# Editing a helical minibinder against a STAS/SEC14 domain

How can a small protein cover a surface that mixes greasy and charged groups? The site on this target, a STAS/SEC14 domain-containing protein from Alphaproteobacteria, combines leucines, valines and phenylalanines with arginines and aspartates. A binder has to shield the nonpolar side chains while leaving the charges access to water or to a partner. All structures and binding effects described here come from computation, and none has been measured.

Target sequence: MPLHWIIDSRTRLVAVTAEGDFTRTDLEAYLRAVDGGGAVAWRKLFDARHGRPAMGQDDMLAVSVLFRGYHQRGPVGALALVVTDAQAERVSRALGVLASADRSMRIFDDLDKARRWIESVPA

Starting binder, with 86 residues and three helices: DDEAKELLKVLKEFWKVVKEEWKEVKKSGGKRNKKEERFLKNILRKLEEAKRKVKEYMKNGGDEERLKELQEGAFDLMLTLFLRNL

Folding the sequences together gives this model.
């Protein structure tokens, strides 16, 4: 399983770890689990350091449309994204564009720092 | 040529999706939606520029390196929307 998640109701946190190639189907399963658990608005900690999207442009668009459908029902929670140095430049460019988005998001190279930050953000 | 046509097709579909979201956000109103409206308008502007560049490539020709640059630029825009929604 290339995506593993824990939906922790005690802390109102969704923790996700990517390991290996993850597909559109994997992300769709993740979103269904989050929605089914009532956790769309919860804080999210996503460790992407060991994962790679195995998705083409059409797949990424389709997943984005699906995610947006769930987000239109209410606000989404803050995102802490953990990345490698090799991933950081591309993600930082995307976050520069995202500075105007209505969602608190930060990147980290260290899981413990990311967890401390996301746990300090209101649930 | 076939790769550039496919890229343009994907960019046009991406533009349509973002345009519809922008219209919906604009109708909703509110302070929270104002930030989203501005973000989506910025993405639309970037998508229009990306489409223009692919059309120029298709009309005037170019090398493999230029096509890769256009493909990576489109991927960056898709990554931006993906991360926003994740």
């Amino acid at each position: 399983m290339p995506l593993h998640w824990i939906i922790d109701s005690r802390t109102r946190l969704v923790a996700v770890t990517a390991e290996g190639d993850f597909t559109r189907t994997d992300l769709e399963a993740y979103l269904r689990a989050v929605d089914g658990g009532g956790a769309v608005a919860w804080r999210k900690l996503f460790d992407a350091r060991h994962g790679r999207p195995a998705m083409g442009q059409d797949d990424m668009l389709a997943v984005s449309v699906l995610f947006r459908g769930y987000h239109q029902r209410g606000p989404v929670g803050a995102l802490a994204l953990v990345v490698t140095d090799a991933q950081a430049e591309r993600v930082s460019r995307a976050l520069g564009v995202l500075a105007s988005a209505d969602r608190s998001m930060r990147i980290f190279d260290d899981l413990d720092k990311a967890r401390r930050w996301i746990e300090s953000v209101p649930a | 040529d076939d790769e550039a046509k496919e890229l343009l097709k994907v960019l046009k579909e991406f533009w349509k999706v973002v345009k519809e979201e922008w219209k919906e956000v604009k109708k909703s109103g509110g302070k929270r939606n104002k930030k989203e409206e501005r973000f989506l308008k910025n993405i639309l502007r970037k998508l229009e520029e990306a489409k223009r560049k692919v059309k120029e490539y298709m009309k005037n020709g170019g090398d493999e390196e230029r096509l890769k640059e256009l493909q990576e630029g489109a991927f960056d825009l898709m990554l931006t929307l993906f991360l926003r929604n994740l």

Each step edits the binder and is compared with the current lead, the best design up to that point.

## What does Glu13Lys do in helix 1?

Computed binding stays about level. Glu13 only grazes target Leu61, whereas lysine rests against it and forms a salt bridge with target Asp58. The charges are complementary, but an exposed ion pair may gain little over contact with water. The starting design remains the current lead.

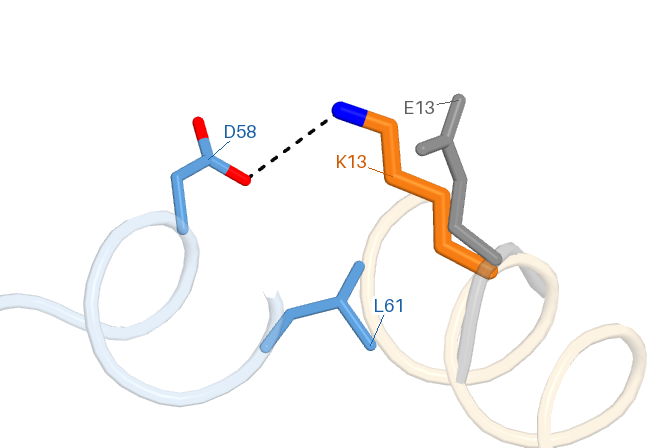
Glu13Lys near target Asp58 and Leu61, with the old side chain gray, the new one orange and target residues blue. Throughout, dashed lines are the polar contacts of just the one model drawn; some don't hold up in repeat predictions, and the text doesn't count them.

## How does Glu21Lys fare, farther along helix 1?

It ranks lower and is dropped. Glu21 lies against target Arg68, while lysine makes only glancing contact with Arg68, His71 and Gln72. Putting a positive charge beside the arginine, and losing the close fit, probably accounts for the decline.

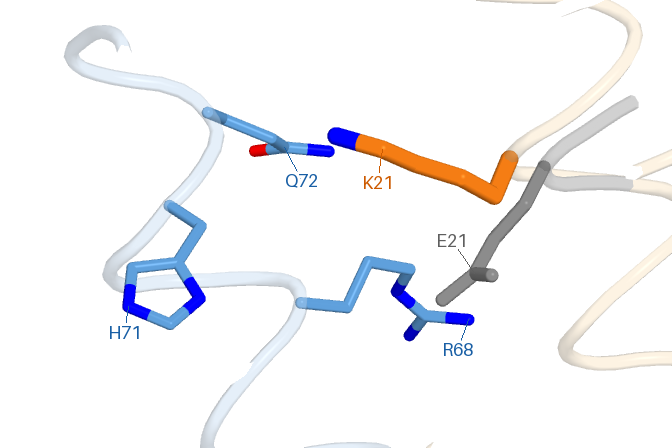
Glu21Lys with target Arg68, His71 and Gln72.

## What happens with Ile43Leu, Lys46Glu and Phe82Ser together?

The ranking hardly moves, and none is kept. In helix 2, Leu43 reaches target Val97 better than isoleucine does, and Glu46 retains the lysine's contact with it. In helix 3, Phe82 touches target Leu27, Met55, Met60, Val63 and Phe67. Serine keeps only Phe67 from that group, but adds a hydrogen bond to target Ser64. Gains and losses may be offsetting each other.

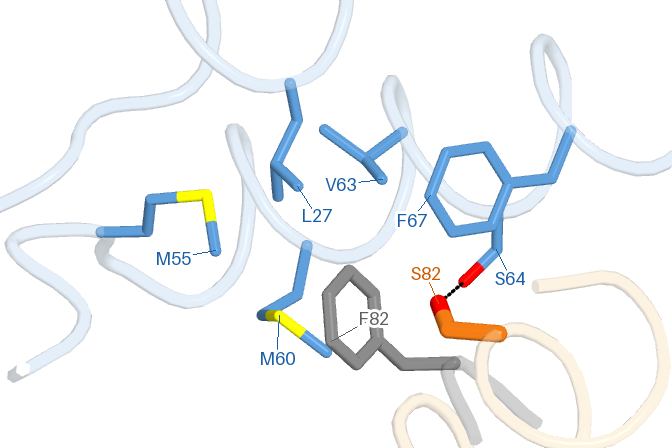
Phe82Ser among target Leu27, Met55, Met60, Val63, Ser64 and Phe67.

## And Phe82Ser on its own?

Computed binding is again essentially unchanged, so Phe82 stays. This time the serine merely brushes target Met60, Ser64 and Phe67. Removing a well-surrounded aromatic ring would ordinarily be costly, and the contacts do not explain why it is tolerated here.

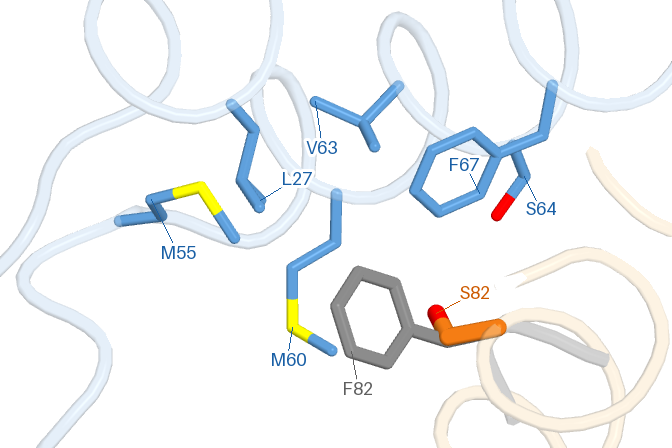
The single Phe82Ser edit, with target Leu27, Met60, Ser64 and Phe67.

## What follows from Phe39Ala in helix 2?

The edit is computed to be neutral and is not adopted. Phenylalanine covers target Leu98 and Ala101. Alanine keeps the Ala101 contact and makes a backbone hydrogen bond to target Ser100. New polar contacts, including a salt bridge from binder Glu24 to target Arg68, may compensate for the missing ring.

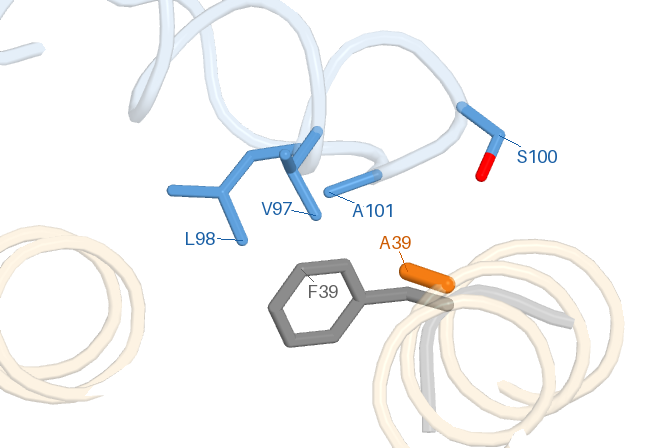
Phe39Ala beside target Val97, Leu98, Ser100 and Ala101.

## How does Glu13Asp compare in helix 1?

It ranks alongside the current lead, which stays in place. Where glutamate skims target Leu61, the shorter aspartate puts its negative charge close to target Asp58. Neither this repulsion nor the earlier lysine's attraction shifts the result, suggesting that charge at position 13 matters little.

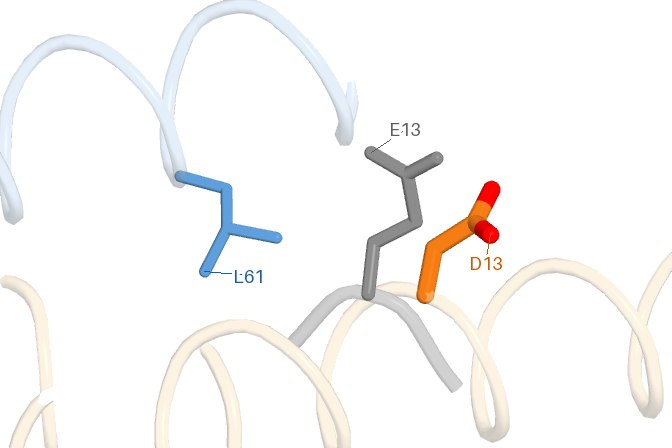
Glu13Asp next to target Leu61.

## What does Met78Phe do in helix 3?

This edit is expected to enhance affinity and gives a new current lead. Methionine touches target Gln57, and phenylalanine extends that contact to target Met60. A broad, rigid ring plausibly buries more nonpolar surface than the flexible methionine. Binder Glu72 also gains a salt bridge to target Arg90, but that pairing appears in neutral steps too.

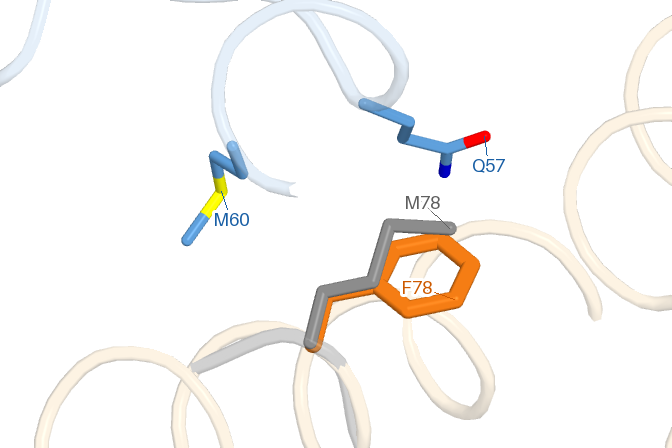
Met78Phe with target Gln57 and Met60.

## What comes of pairing Asn42Arg with Asp76Gly?

Computed binding goes down, and the pair is discarded. In helix 2, arginine lies against target Val97, which Asn42 scarcely reaches. In helix 3, Asp76 forms salt bridges with target Arg90 and Arg93, whereas glycine only grazes target Ala94. Glycine offers no replacement contact and tends to destabilize helices, but this step cannot separate its effect from the arginine's.

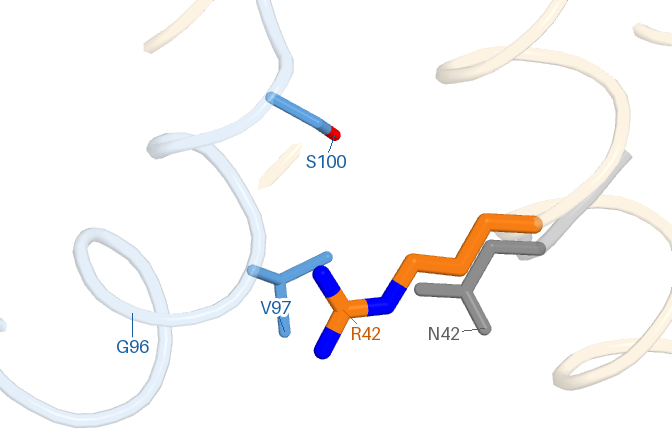
Asn42Arg near target Gly96, Val97 and Ser100.

## How do Glu6Gln, Glu21Met and Thr80Ser work together?

The combination ranks higher and is carried forward. In helix 1, Gln6 replaces a like-charge approach to target Asp58 with a hydrogen bond. Met21 gives up glutamate's salt bridge to target Arg68, but lies against both Arg68 and His71 without introducing a positive charge.

In helix 3, Thr80 touches target Ala94, Val97 and Leu98. The smaller serine keeps Val97 and hydrogen-bonds to the backbone of Ala94. Any of these changes could help, so the credit belongs to the set.

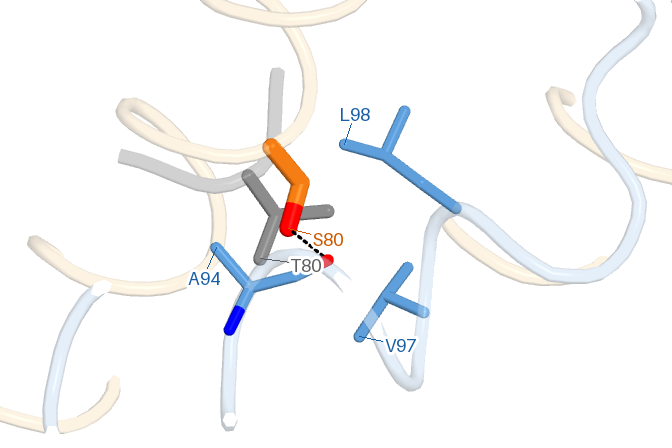
Thr80Ser with target Ala94, Val97 and Leu98.

## What do Gln6Leu, Leu7Phe and Phe14Leu do to helix 1?

Together they are expected to reduce affinity, and they are left behind. Leu6 cannot make glutamine's hydrogen bond to target Asp58. Phe7 reaches target Gln57 better than leucine does, but Leu14 nearly loses the phenylalanine's contact with target Ser64. Binder Glu24 also loses its salt bridge to target Arg68. These losses may outweigh the new ring contact, though no single edit can be blamed.

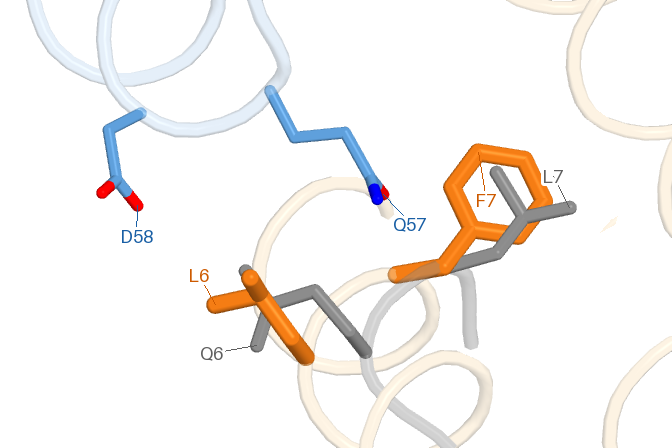
Gln6Leu and Leu7Phe near target Gln57 and Asp58.

## What is the effect of Val10Phe in helix 1?

Computed binding goes up sharply, and this design becomes the current lead. Valine touches only target Gln57, while phenylalanine spreads across Gln57, Met60 and Leu61. The ring likely covers a nonpolar patch that valine is too short to reach.

Elsewhere, binder Phe82 gains contact with target Phe22, and binder Leu83 with target Leu81. The gain comes despite the loss of the hydrogen bond from binder Gln6 to target Asp58.

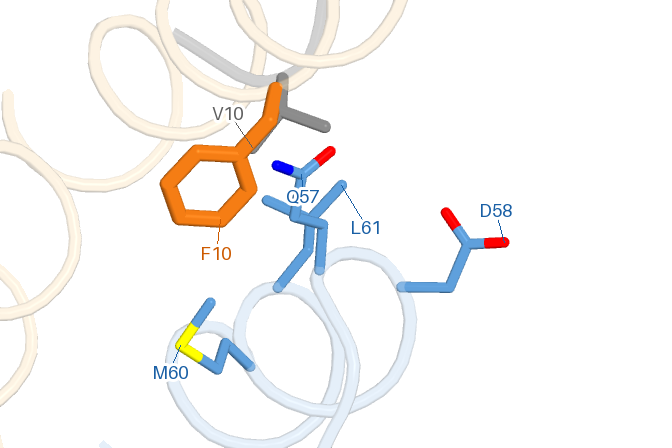
Val10Phe with target Gln57, Asp58, Met60 and Leu61.

## What does Asn85His change at the end of helix 3?

The ranking holds steady, and Asn85 is retained. Histidine preserves asparagine's contact with target Phe67, then adds contact and a hydrogen bond with target His71. Meanwhile binder Glu36 loses its packing against His71 and approaches the like-charged target Asp102, which may cancel any benefit.

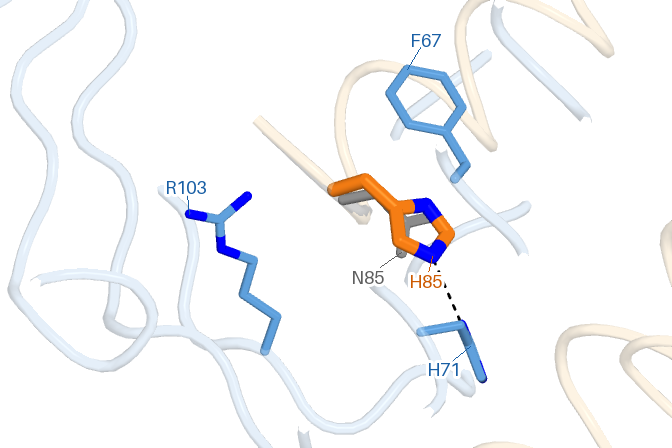
Asn85His near target Phe67, His71 and Arg103.

## How does Leu83Ser fare in helix 3?

It is computed to be strongly unfavorable and is rejected. Leucine nestles against target Leu81 and Leu98, with a backbone hydrogen bond to target Arg103. Serine loses these interactions and only skims the target's strand residues Leu79, Leu81 and Met105.

The binder's Leu79 and Ser80 also lose their contacts with target Ala94. A small polar group probably leaves a greasy pocket unfilled and loosens the neighboring part of the helix.

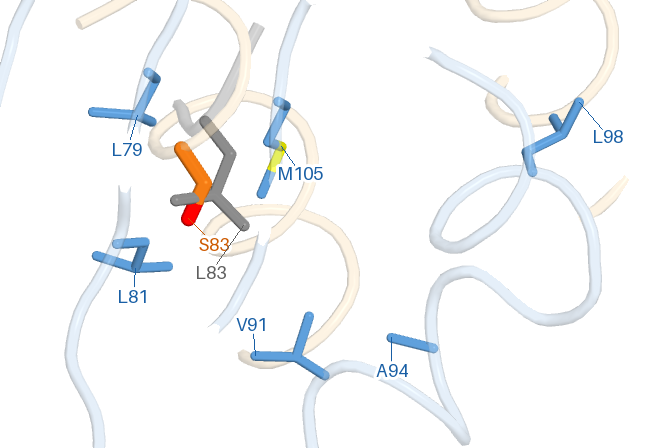
Leu83Ser among target Leu79, Leu81, Val91, Ala94, Leu98 and Met105.

## What about Glu36Lys, Ser80Asn and Arg84Lys?

Computed binding shows no clear change, so the current lead stands. In helix 2, Lys36 loses glutamate's hydrogen bond to target His71 but touches both His71 and Asp102. In helix 3, Asn80 keeps the hydrogen bond to target Ala94's backbone while trading Val97 for Leu95 and Leu98. Lys84 touches target Ala101 and lacks arginine's backbone hydrogen bond to target Arg103. The set seems to exchange contacts of similar worth.

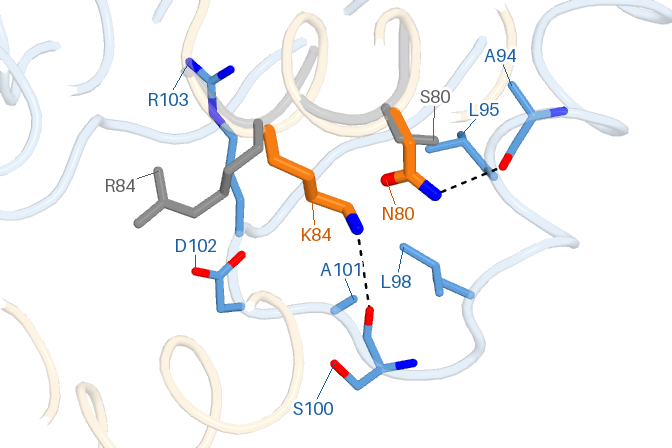
Arg84Lys and Ser80Asn near target Ala94, Leu95, Leu98, Ala101 and Arg103.

## What does Leu40Tyr do in helix 2?

It ranks about the same and is not kept. Leucine and tyrosine both sit at the limit of contact with target His71. Extra aromatic bulk presumably offers little where it finds no target surface to cover.

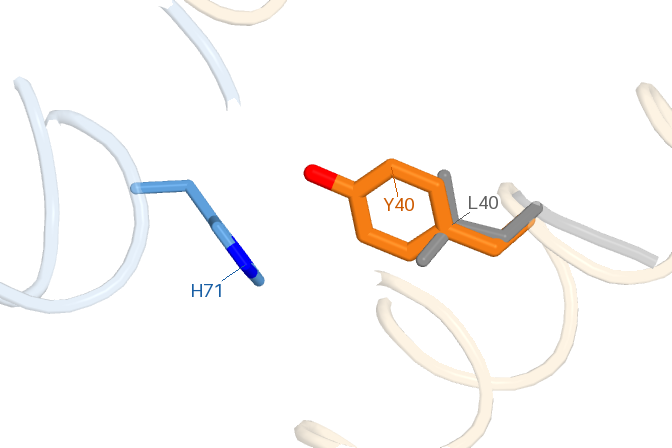
Leu40Tyr near target His71.

## How do Glu36Arg and Asp76Ser act as a pair?

They are computed to be favorable, and both enter the current lead. Glu36 touches and hydrogen-bonds to target His71. Arginine bonds to that residue's backbone and also forms a salt bridge with target Asp102, a pairing suited to its long, positive side chain.

Ser76 surrenders aspartate's salt bridges to target Arg90 and Arg93, but rests against Arg93 and hydrogen-bonds to its backbone. Those bridges therefore appear dispensable, and their loss alone may not explain the earlier decline with Asn42Arg and Asp76Gly. Neither of the present edits is tested alone.

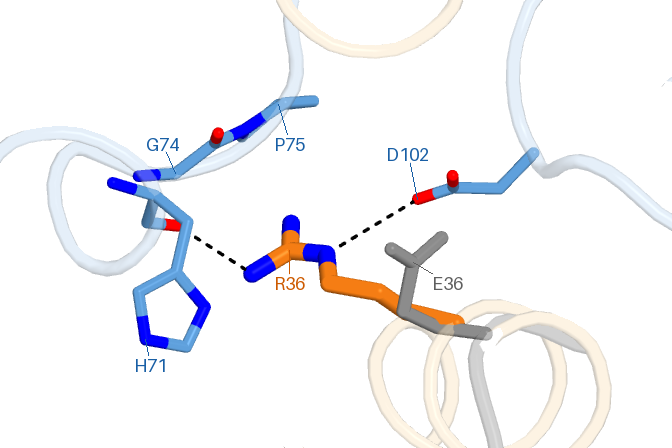
Glu36Arg with target His71, Gly74, Pro75 and Asp102.

## What happens when Glu24Tyr accompanies Asn85His?

The design ranks lower and is set aside. In helix 1, Glu24 lies against target Arg68, forms a salt bridge with it and hydrogen-bonds to target His71. Tyrosine replaces all of this with a contact to target Gln72. His85 again keeps target Phe67 and adds a hydrogen bond to His71. Since that edit is neutral in an earlier design, suspicion falls on the tyrosine.

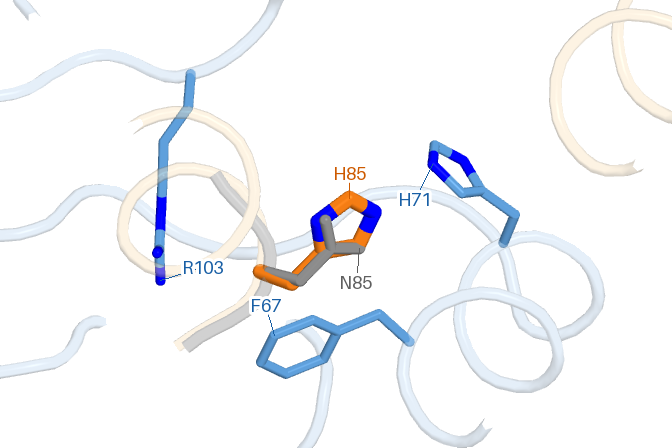
Asn85His, made together with Glu24Tyr, beside target Phe67, His71 and Arg103.

## What does Glu24Tyr do by itself?

Computed binding goes down, so Glu24 stays. Tyrosine again settles against target Gln72 and gives up the interactions with Arg68 and His71. Binder Met21 and Arg36 lose their contacts with target His71 as well. The tyrosine is sufficient for a decline, probably because the glutamate's negative charge suits Arg68 and helps organize this polar edge.

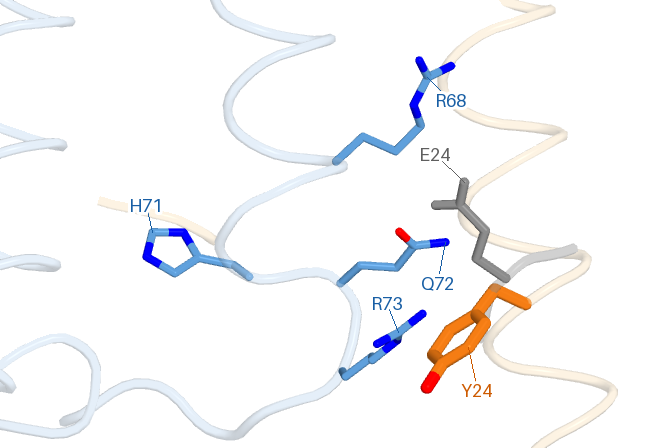
Glu24Tyr with target Arg68, His71, Gln72 and Arg73.

## Which design comes out on top?

The best design carries Glu6Gln, Val10Phe, Glu21Met, Glu36Arg, Asp76Ser, Met78Phe and Thr80Ser. It ranks far higher than the start, and its interface is predicted with confidence.

Final binder: DDEAKQLLKFLKEFWKVVKEMWKEVKKSGGKRNKKRERFLKNILRKLEEAKRKVKEYMKNGGDEERLKELQEGAFSLFLSLFLRNL

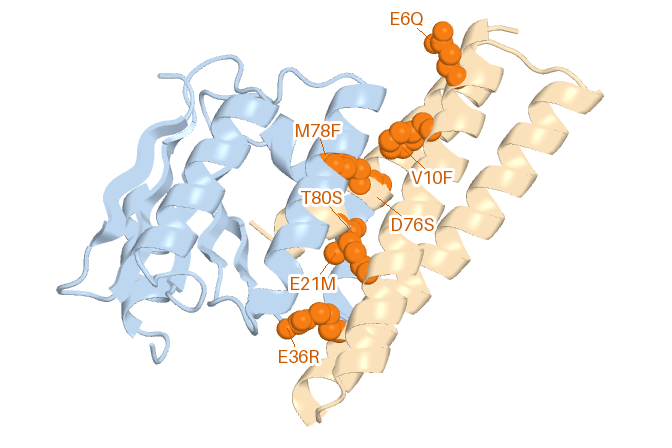
The final complex, with the target pale blue, the binder pale orange and the side chains that differ from the start as orange spheres.

## What does this target want from a binder?

The predictions favor well-placed nonpolar side chains above all. Binder Phe10 covers target Met60 and Leu61, Phe78 meets target Met60 and Val63, and Leu83 sits among target Leu81, Val91, Leu98 and Met105. Single edits support aromatic rings at the first two positions and leucine at the third.

Around this core, the predictions favor glutamate at binder position 24, facing target Arg68 and His71. Arg36 near target Asp102, uncharged Gln6 and Met21, and small hydrogen-bonding serines at 76 and 80 also fit, though their support comes only from combined edits.

The changes to avoid, by the same predictions, are serine at 83, lysine at 21 and tyrosine at 24, with glycine at 76 a less certain risk. Binder positions 13, 39, 40, 82 and 85 tolerate the replacements tried without a computed gain, so a contact that looks attractive in the model does not always decide the ranking.